# A nanobody against a Stenotrophomonas toxin domain

A glutamate stands out on the helix at the centre of this site, its negative charge within reach of the binder's CDR1 and CDR2 loops. The target is a polymorphic toxin type 50 domain-containing protein from Stenotrophomonas, and the binder is a 125-residue nanobody. All structures and binding effects described here are computed, not measured.

Target sequence: MFNSDVDPSELLAGVHSGKCPVVGNGSRGNPIVEFGRPISVDGTTGQAVTRGQIHYSKNGAHIVPDARK

Starting nanobody: EVQLVESGGGLVQPGGSLRLSCAASGVTLSNALMGWFRQAPGKGREFVATHKIFRGAERTNYADSVKGRFTISRDNAGNSVYLQMNSLRAEDTAVYYCLFLESRYGVEVIVYLYWGQGTQVTVSS

Modelled complex:
């Protein structure tokens, strides 16, 4: 779940603008993006999450915070 | 069904001005992120500007290369976004694309992404 100050449309715009680099890929090739700021909290560790995996569909995207570090 | 139609491109001399328009249909713009990107021949797509209203507050972002020369604005009543381009330079020559991003909140948050067909801007003496 995204933090309340995060707008997912701004996150996706950052990906397309090149301001937020792809730093890896998930097992199905979905890009993992570094947003450079807290976007969520890891429910297990309480640590801030700054990365998200982008799941593209035909006309949309679903951004999943990525707690892996 | 969302459609984005850009207009206002053309040929202009260096130092001149153009105003691009993007009319959206099939959607209400109130909380959408709208933006402009451009692509010169043989190059990747380049960010130009974005505009968003988030929790009642206006947010704008500009690429460094256009800051102070270009201004993005929106007219929610007319479902339009604009790019005022002043002090144009040869390096501003590109096809300019309108971008629309809408977040829909349900069980999961999905961001819908739409591009216009583009309008050509050519800055040449």
């Amino acid at each position: 779940m995204f933090n309340s100050d995060v707008d997912p449309s701004e996150l996706l715009a950052g990906v397309h603008s090149g301001k937020c680099p792809v730093v890896g890929n998930g097992s199905r090739g979905n890009p993992i993006v570094e947003f450079g700021r807290p976007i969520s909290v890891d429910g297990t560790t309480g640590q801030a999450v700054t990365r998200g995996q982008i799941h593209y569909s035909k006309n949309g995207a679903h951004i999943v915070p990525d707690a892996r570090k | 069904e969302v459609q984005l139609v850009e207009s206002g491109g053309g040929l202009v001399q260096p130092g001149g001005s153009l105003r691009l328009s993007c009319a959206a249909s099939g959607v209400t713009l109130s909380n959408a992120l709208m933006g402009w990107f451009r692509q010169a021949p043989g190059k990747g797509r380049e960010f130009v500007a974005t505009h968003k209203i988030f929790r009642g507050a206006e947010r704008t972002n500009y690429a460094d290369s256009v800051k102070g020369r270009f201004t993005i604005s929106r007219d929610n009543a007319g479902n339009s976004v604009y790019l005022q381009m002043n002090s144009l330079r040869a390096e501003d020559t590109a096809v300019y694309y309108c971008l629309f991003l809408e977040s829909r909140y349900g069980v999961e948050v999905i961001v819908y992404l739409y591009w216009g067909q583009g309008t050509q801007v050519t800055v040449s003496s």

Numbering is sequential along each chain, not an antibody scheme. The glutamate, E10, belongs to a helical face running from P8 to S17. The target's D5 and D7 lie in the loop before it, and its S57 to H62 form a nearby patch of strand and turn. Each variant is built on the current lead, initially the starting nanobody, and compared with it.

## 1. K52→Y

The takeaway for K52→Y is that predicted binding deteriorates sharply. In CDR2, K52 forms a salt bridge with the target's D7 and rests against E10. With tyrosine, no reliable model of the complex emerges. A rigid ring may be too bulky for the space beside these acids. The lead is unchanged.

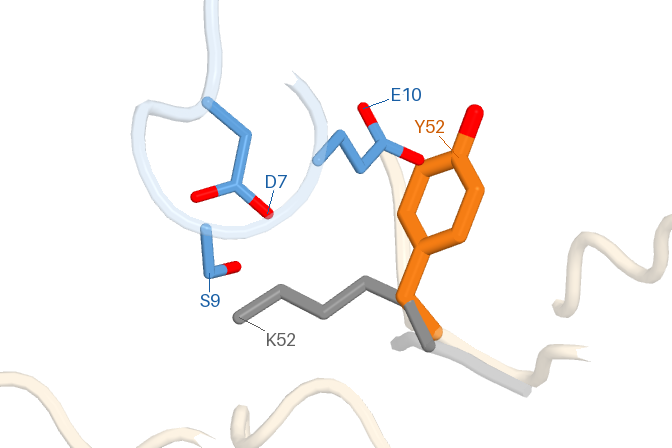
K52→Y laid onto the earlier design's pose near D7, S9 and E10, with the old side chain gray, the new one orange and target residues blue. Each close-up shows one of several predicted models, with close polar atoms joined by dashes; a bond that most other predictions lack is treated as absent in the text.

## 2. F54→G

Should the binder carry F54→G, its affinity is expected to fall steeply. The CDR2 phenylalanine lies against the target's D5 and D7, and the glycine variant has no dependable pose. Glycine removes the ring's contact surface and can loosen the loop, either of which could be costly. F54 stays.

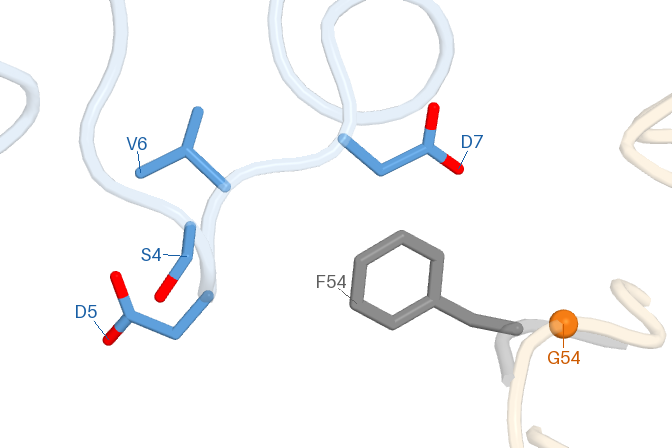
F54→G laid onto the earlier design's pose, beside target residues S4 to D7.

## 3. I110→E

The I110→E variant is predicted to be affinity-reducing. I110, in CDR3, only grazes the target's A61, yet with glutamate the binder can no longer be placed with confidence. So light a contact explains little, though a carboxylate may be poorly accommodated against this strand. The substitution is dropped.

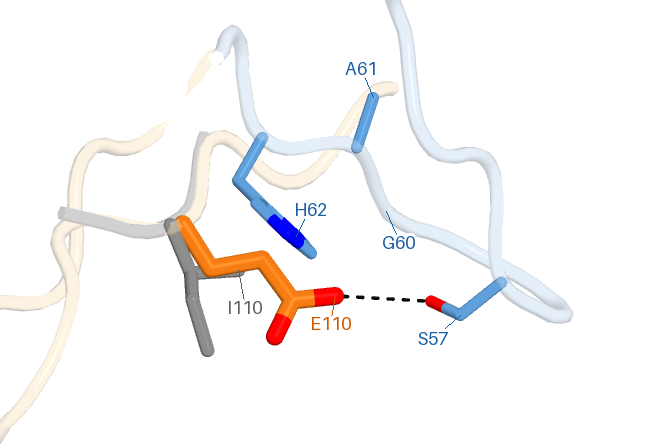
I110→E with the target's S57, G60, A61 and H62.

## 4. K52→S

Applied to this binder, K52→S is predicted to benefit binding. The salt bridge to the target's D7 gives way to a hydrogen bond between serine and E10. Elsewhere, the binder's F54 gains contact with V6, and its S103 adds hydrogen bonds to S9. A small polar side chain may let the loops settle closer, outweighing the lost charge pair. This variant becomes the current lead.

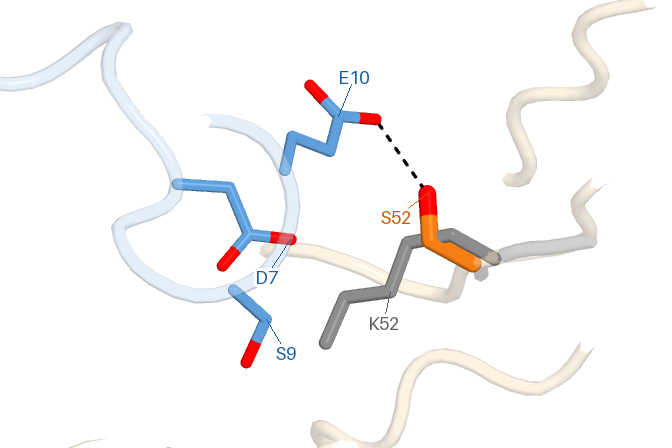
K52→S with the target's D7, S9 and E10.

## 5. S52→D

In the predictions, S52→D appears to impair binding severely. Serine hydrogen-bonds to the target's E10, whereas aspartate yields no trustworthy pose. The likely cause is a negative charge placed beside both D7 and E10, so small size alone seems insufficient here. The lead keeps S52.

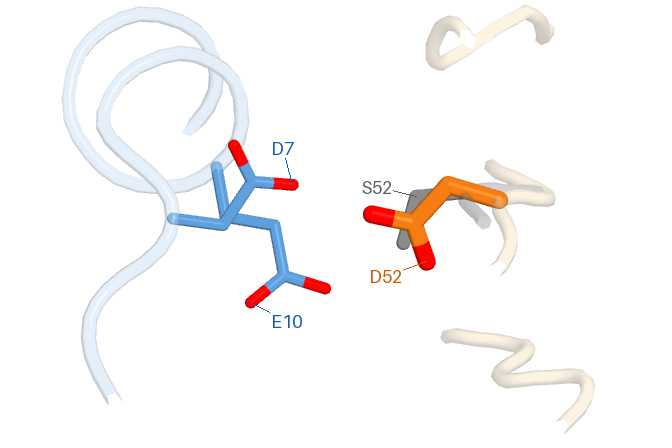
S52→D laid onto the earlier design's pose, near the target's D7 and E10.

## 6. L113→E

For L113→E, the takeaway is that modelled binding improves. This CDR3 leucine sits against the target's L12 and H16, with a backbone hydrogen bond to N59. Glutamate gives up the L12 contact but lies along H16 and hydrogen-bonds to it. A carboxylate is a good acceptor for a histidine NH, which plausibly repays the lost hydrophobic contact. E113 is carried forward.

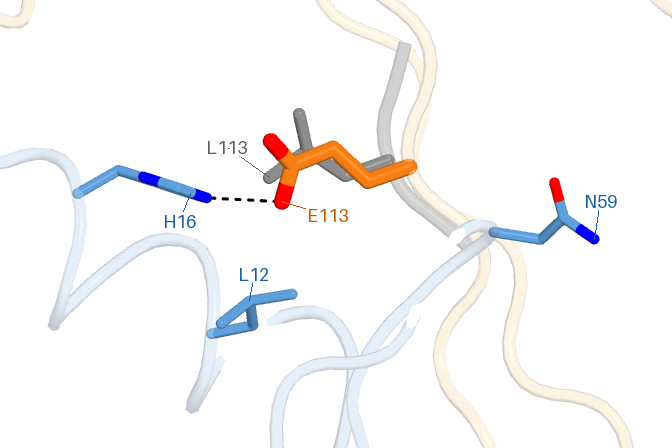
L113→E with the target's L12, H16 and N59.

## 7. R55→N

With R55→N, affinity is expected to hold roughly steady. R55, in CDR2, hydrogen-bonds to the backbone of the target's S4, while the shorter asparagine merely brushes that residue. This bond at the edge of the site seems to contribute little. The lead retains R55.

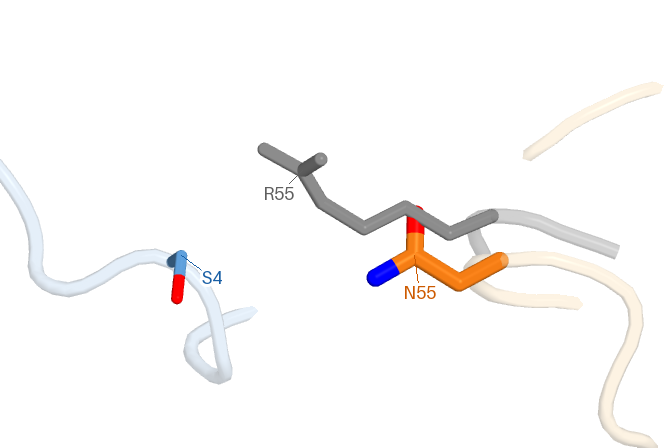
R55→N beside the target's S4.

## 8. F54→L and R59→Y

The variant with F54→L and R59→Y is predicted to be strongly affinity-reducing. Both positions are in CDR2. Leucine still touches the target's D5 and D7 but loses phenylalanine's contact with V6. Tyrosine makes no consistent target contact, so the salt bridge from the binder's R59 to E10 disappears, along with arginine's unfavorable proximity to the target's R37. The lost bridge and the reduced packing could both matter, and their effects cannot be separated. Neither substitution is kept.

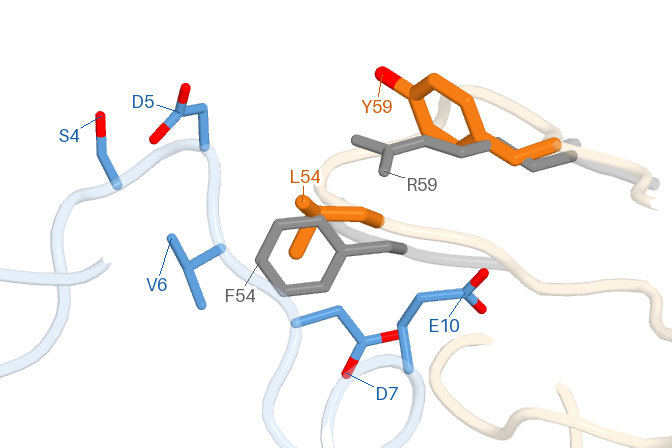
F54→L and R59→Y with target residues S4 to D7 and E10.

## 9. E102→D and E113→K

Applied together, E102→D and E113→K are predicted to be highly detrimental to binding. In the lead's CDR3, E102 only skims the target's S9, while E113 hydrogen-bonds to H16. The double variant has no reliable pose. Replacing the histidine's acceptor with a positively charged donor is a plausible cause, but shortening residue 102 could also disturb the loop. Both glutamates stay.

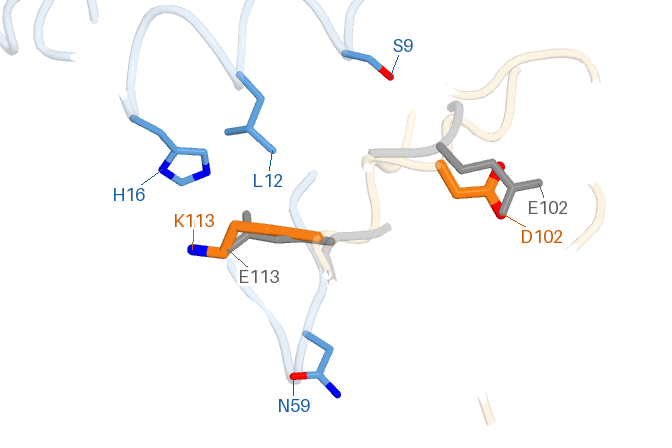
E102→D and E113→K with the target's S9, L12, H16 and N59.

## 10. E113→Y

E113→Y appears to weaken modelled binding. Glutamate's packing and hydrogen bond with the target's H16 are lost, and tyrosine lies against L12, Y56 and G60 instead. Although the ring reaches more residues, the result suggests that a polar pairing with the histidine is worth more. The lead keeps E113.

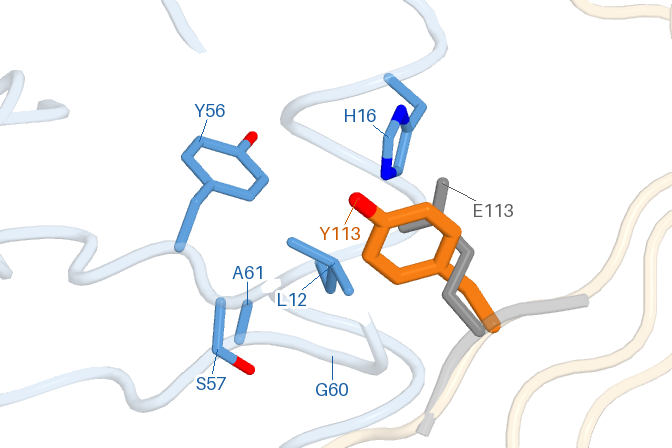
E113→Y with the target's L12, H16, Y56, S57, G60 and A61.

## 11. L29→S and I110→F

Taking L29→S and I110→F together, predicted binding improves. Residue 29, in CDR1, has no lasting target contact as either leucine or serine. At 110, isoleucine's glancing contact with the target's A61 and H62 becomes packing across N59 to H62, while the binder's Y112 loses contact with N59. A flat ring should suit the exposed backbone around glycine and alanine, but an indirect contribution from S29 cannot be excluded. Both substitutions enter the current lead.

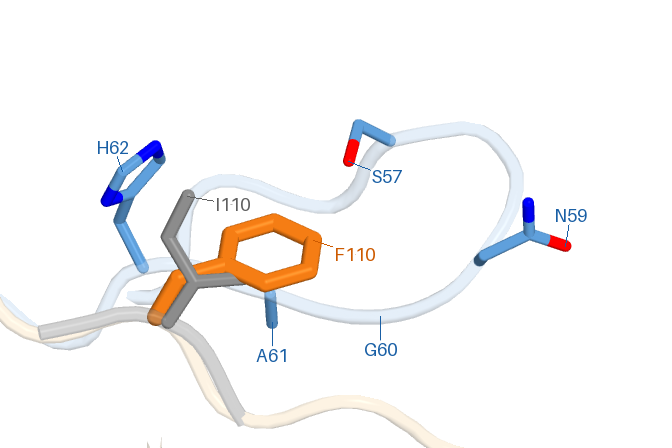
I110→F with the target's S57 and N59 to H62.

## 12. L101→Q and F110→L

Should the binder carry L101→Q and F110→L, its predicted affinity falls a long way. In CDR3, L101 rests on the target's S9, L12 and A13, and F110 covers N59 to H62. No convincing pose is found once both change. Glutamine brings a polar amide to a largely nonpolar helix face, and leucine lacks the ring's broad surface, so either could be responsible. The lead is unchanged.

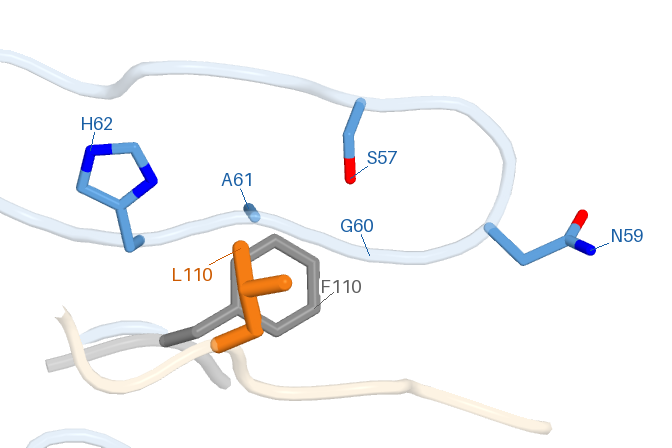
F110→L with the target's S57 and N59 to H62.

## 13. F110→Y

The F110→Y variant is computed to be about affinity-neutral. Tyrosine keeps contact with the target's N59, G60 and A61 and trades H62 for S57. It also hydrogen-bonds to S57 and the G60 backbone. These bonds may do little more than replace bonds to water, leaving the shared ring as the useful feature. F110 remains.

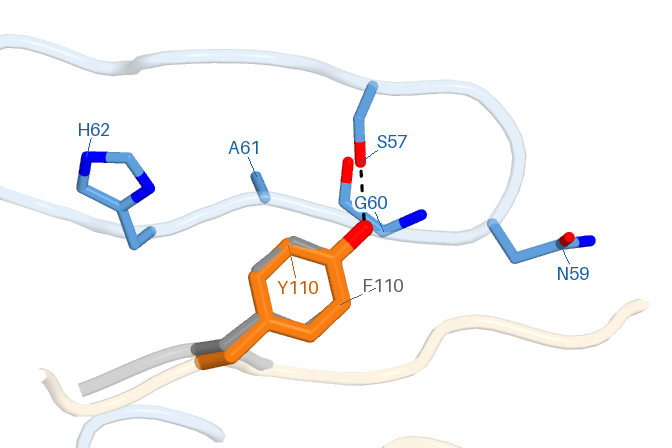
F110→Y with the target's S57 and N59 to H62.

## 14. S103→T

In this binder, S103→T is predicted to be beneficial for binding. Like serine, threonine at this CDR3 position rests against the target's P8 and hydrogen-bonds to S9 through side-chain and backbone groups. Elsewhere, the binder's W115 loses a contact with H16. The contacts do not explain the gain, though threonine's branched side chain might steady the loop. This variant becomes the current lead.

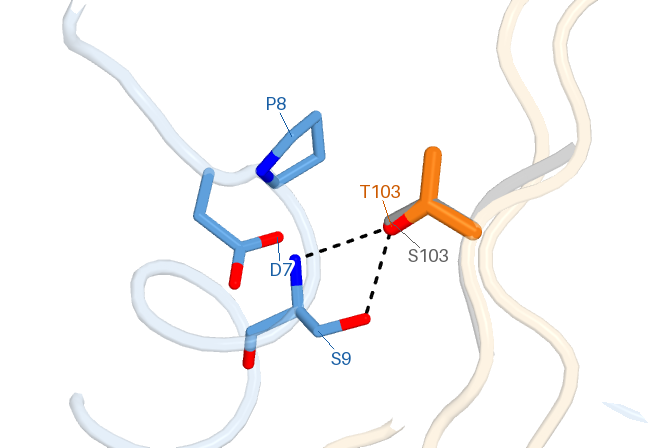
S103→T with the target's D7, P8 and S9.

## 15. L33→Q

L33→Q appears to reduce predicted binding. The CDR1 leucine lies against the target's S9, E10 and A13. Glutamine keeps the first two and adds a hydrogen bond to D7, but loses A13. The binder's S52 also loses its hydrogen bond and packing with E10, and its R59 comes near the like charge of the target's R37. One new bond apparently cannot offset the disturbance around E10. L33 stays.

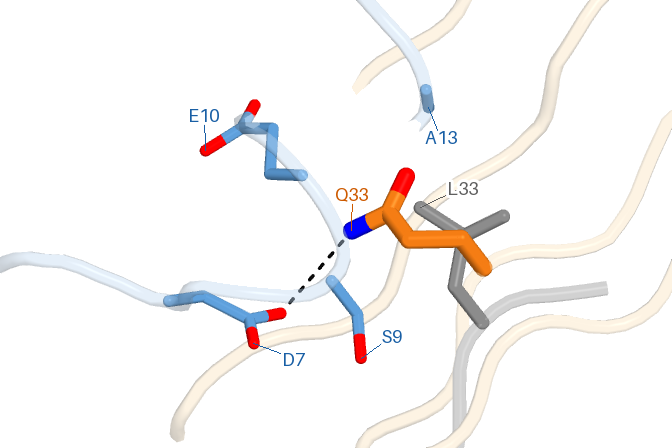
L33→Q with the target's D7, S9, E10 and A13.

## 16. E108→N

The takeaway for E108→N is that predicted binding stays about the same. E108, in CDR3, has only a marginal contact with the target's H62, and asparagine has no regular contact at all. The binder's R59 again approaches the target's R37, with no clear cost overall. Position 108 seems peripheral, and the lead keeps its glutamate.

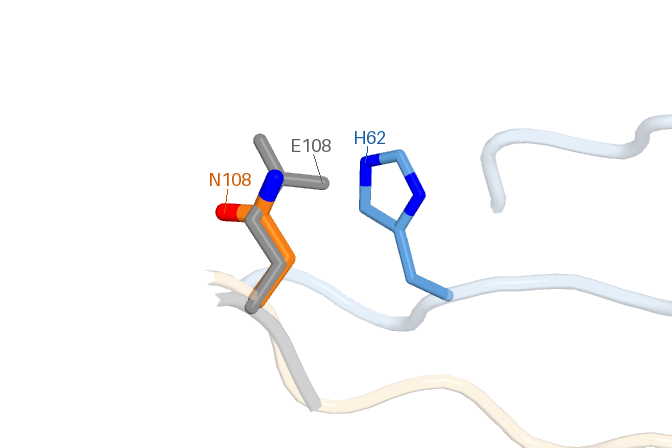
E108→N beside the target's H62.

## The final design

The best design is the lead established by variant 14, carrying L29→S, K52→S, S103→T, I110→F and L113→E. It is predicted to bind far better than the starting nanobody, and its interface is modelled with confidence.

Final nanobody: EVQLVESGGGLVQPGGSLRLSCAASGVTSSNALMGWFRQAPGKGREFVATHSIFRGAERTNYADSVKGRFTISRDNAGNSVYLQMNSLRAEDTAVYYCLFLETRYGVEVFVYEYWGQGTQVTVSS

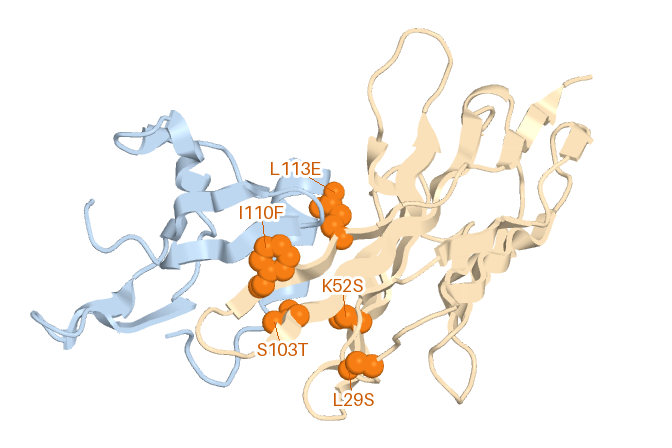
The whole final complex, with the target pale blue, the binder pale orange and the side chains that differ from the start as orange spheres.

## What this target wants

Around the target's D7 and E10, the predictions favor a small, neutral hydrogen-bond donor at binder position 52 and a ring at 54. The binder's R59 supplies a salt bridge to E10, though it is never changed alone. Along the helix, the favored design has leucines at 33 and 101, threonine at 103 against P8 and S9, and glutamate at 113 paired with H16.

On the target's strand and turn, the predictions favor an aromatic residue at binder position 110, with phenylalanine and tyrosine about equal. The binder's V111 and E113 form backbone hydrogen bonds with A61 and N59, and its framework F37 and F47 cover the target's H16, S17 and K19, although these contacts are not tested separately. Binder positions 55 and 108 each tolerate asparagine.

The predictions argue against a bulky ring or an acid at binder position 52, glycine at 54, an acid at 110, glutamine at 33, and giving up the H16 pairing at 113. They favor a close fit to the helix and strand over simply adding hydrogen bonds or charge pairs.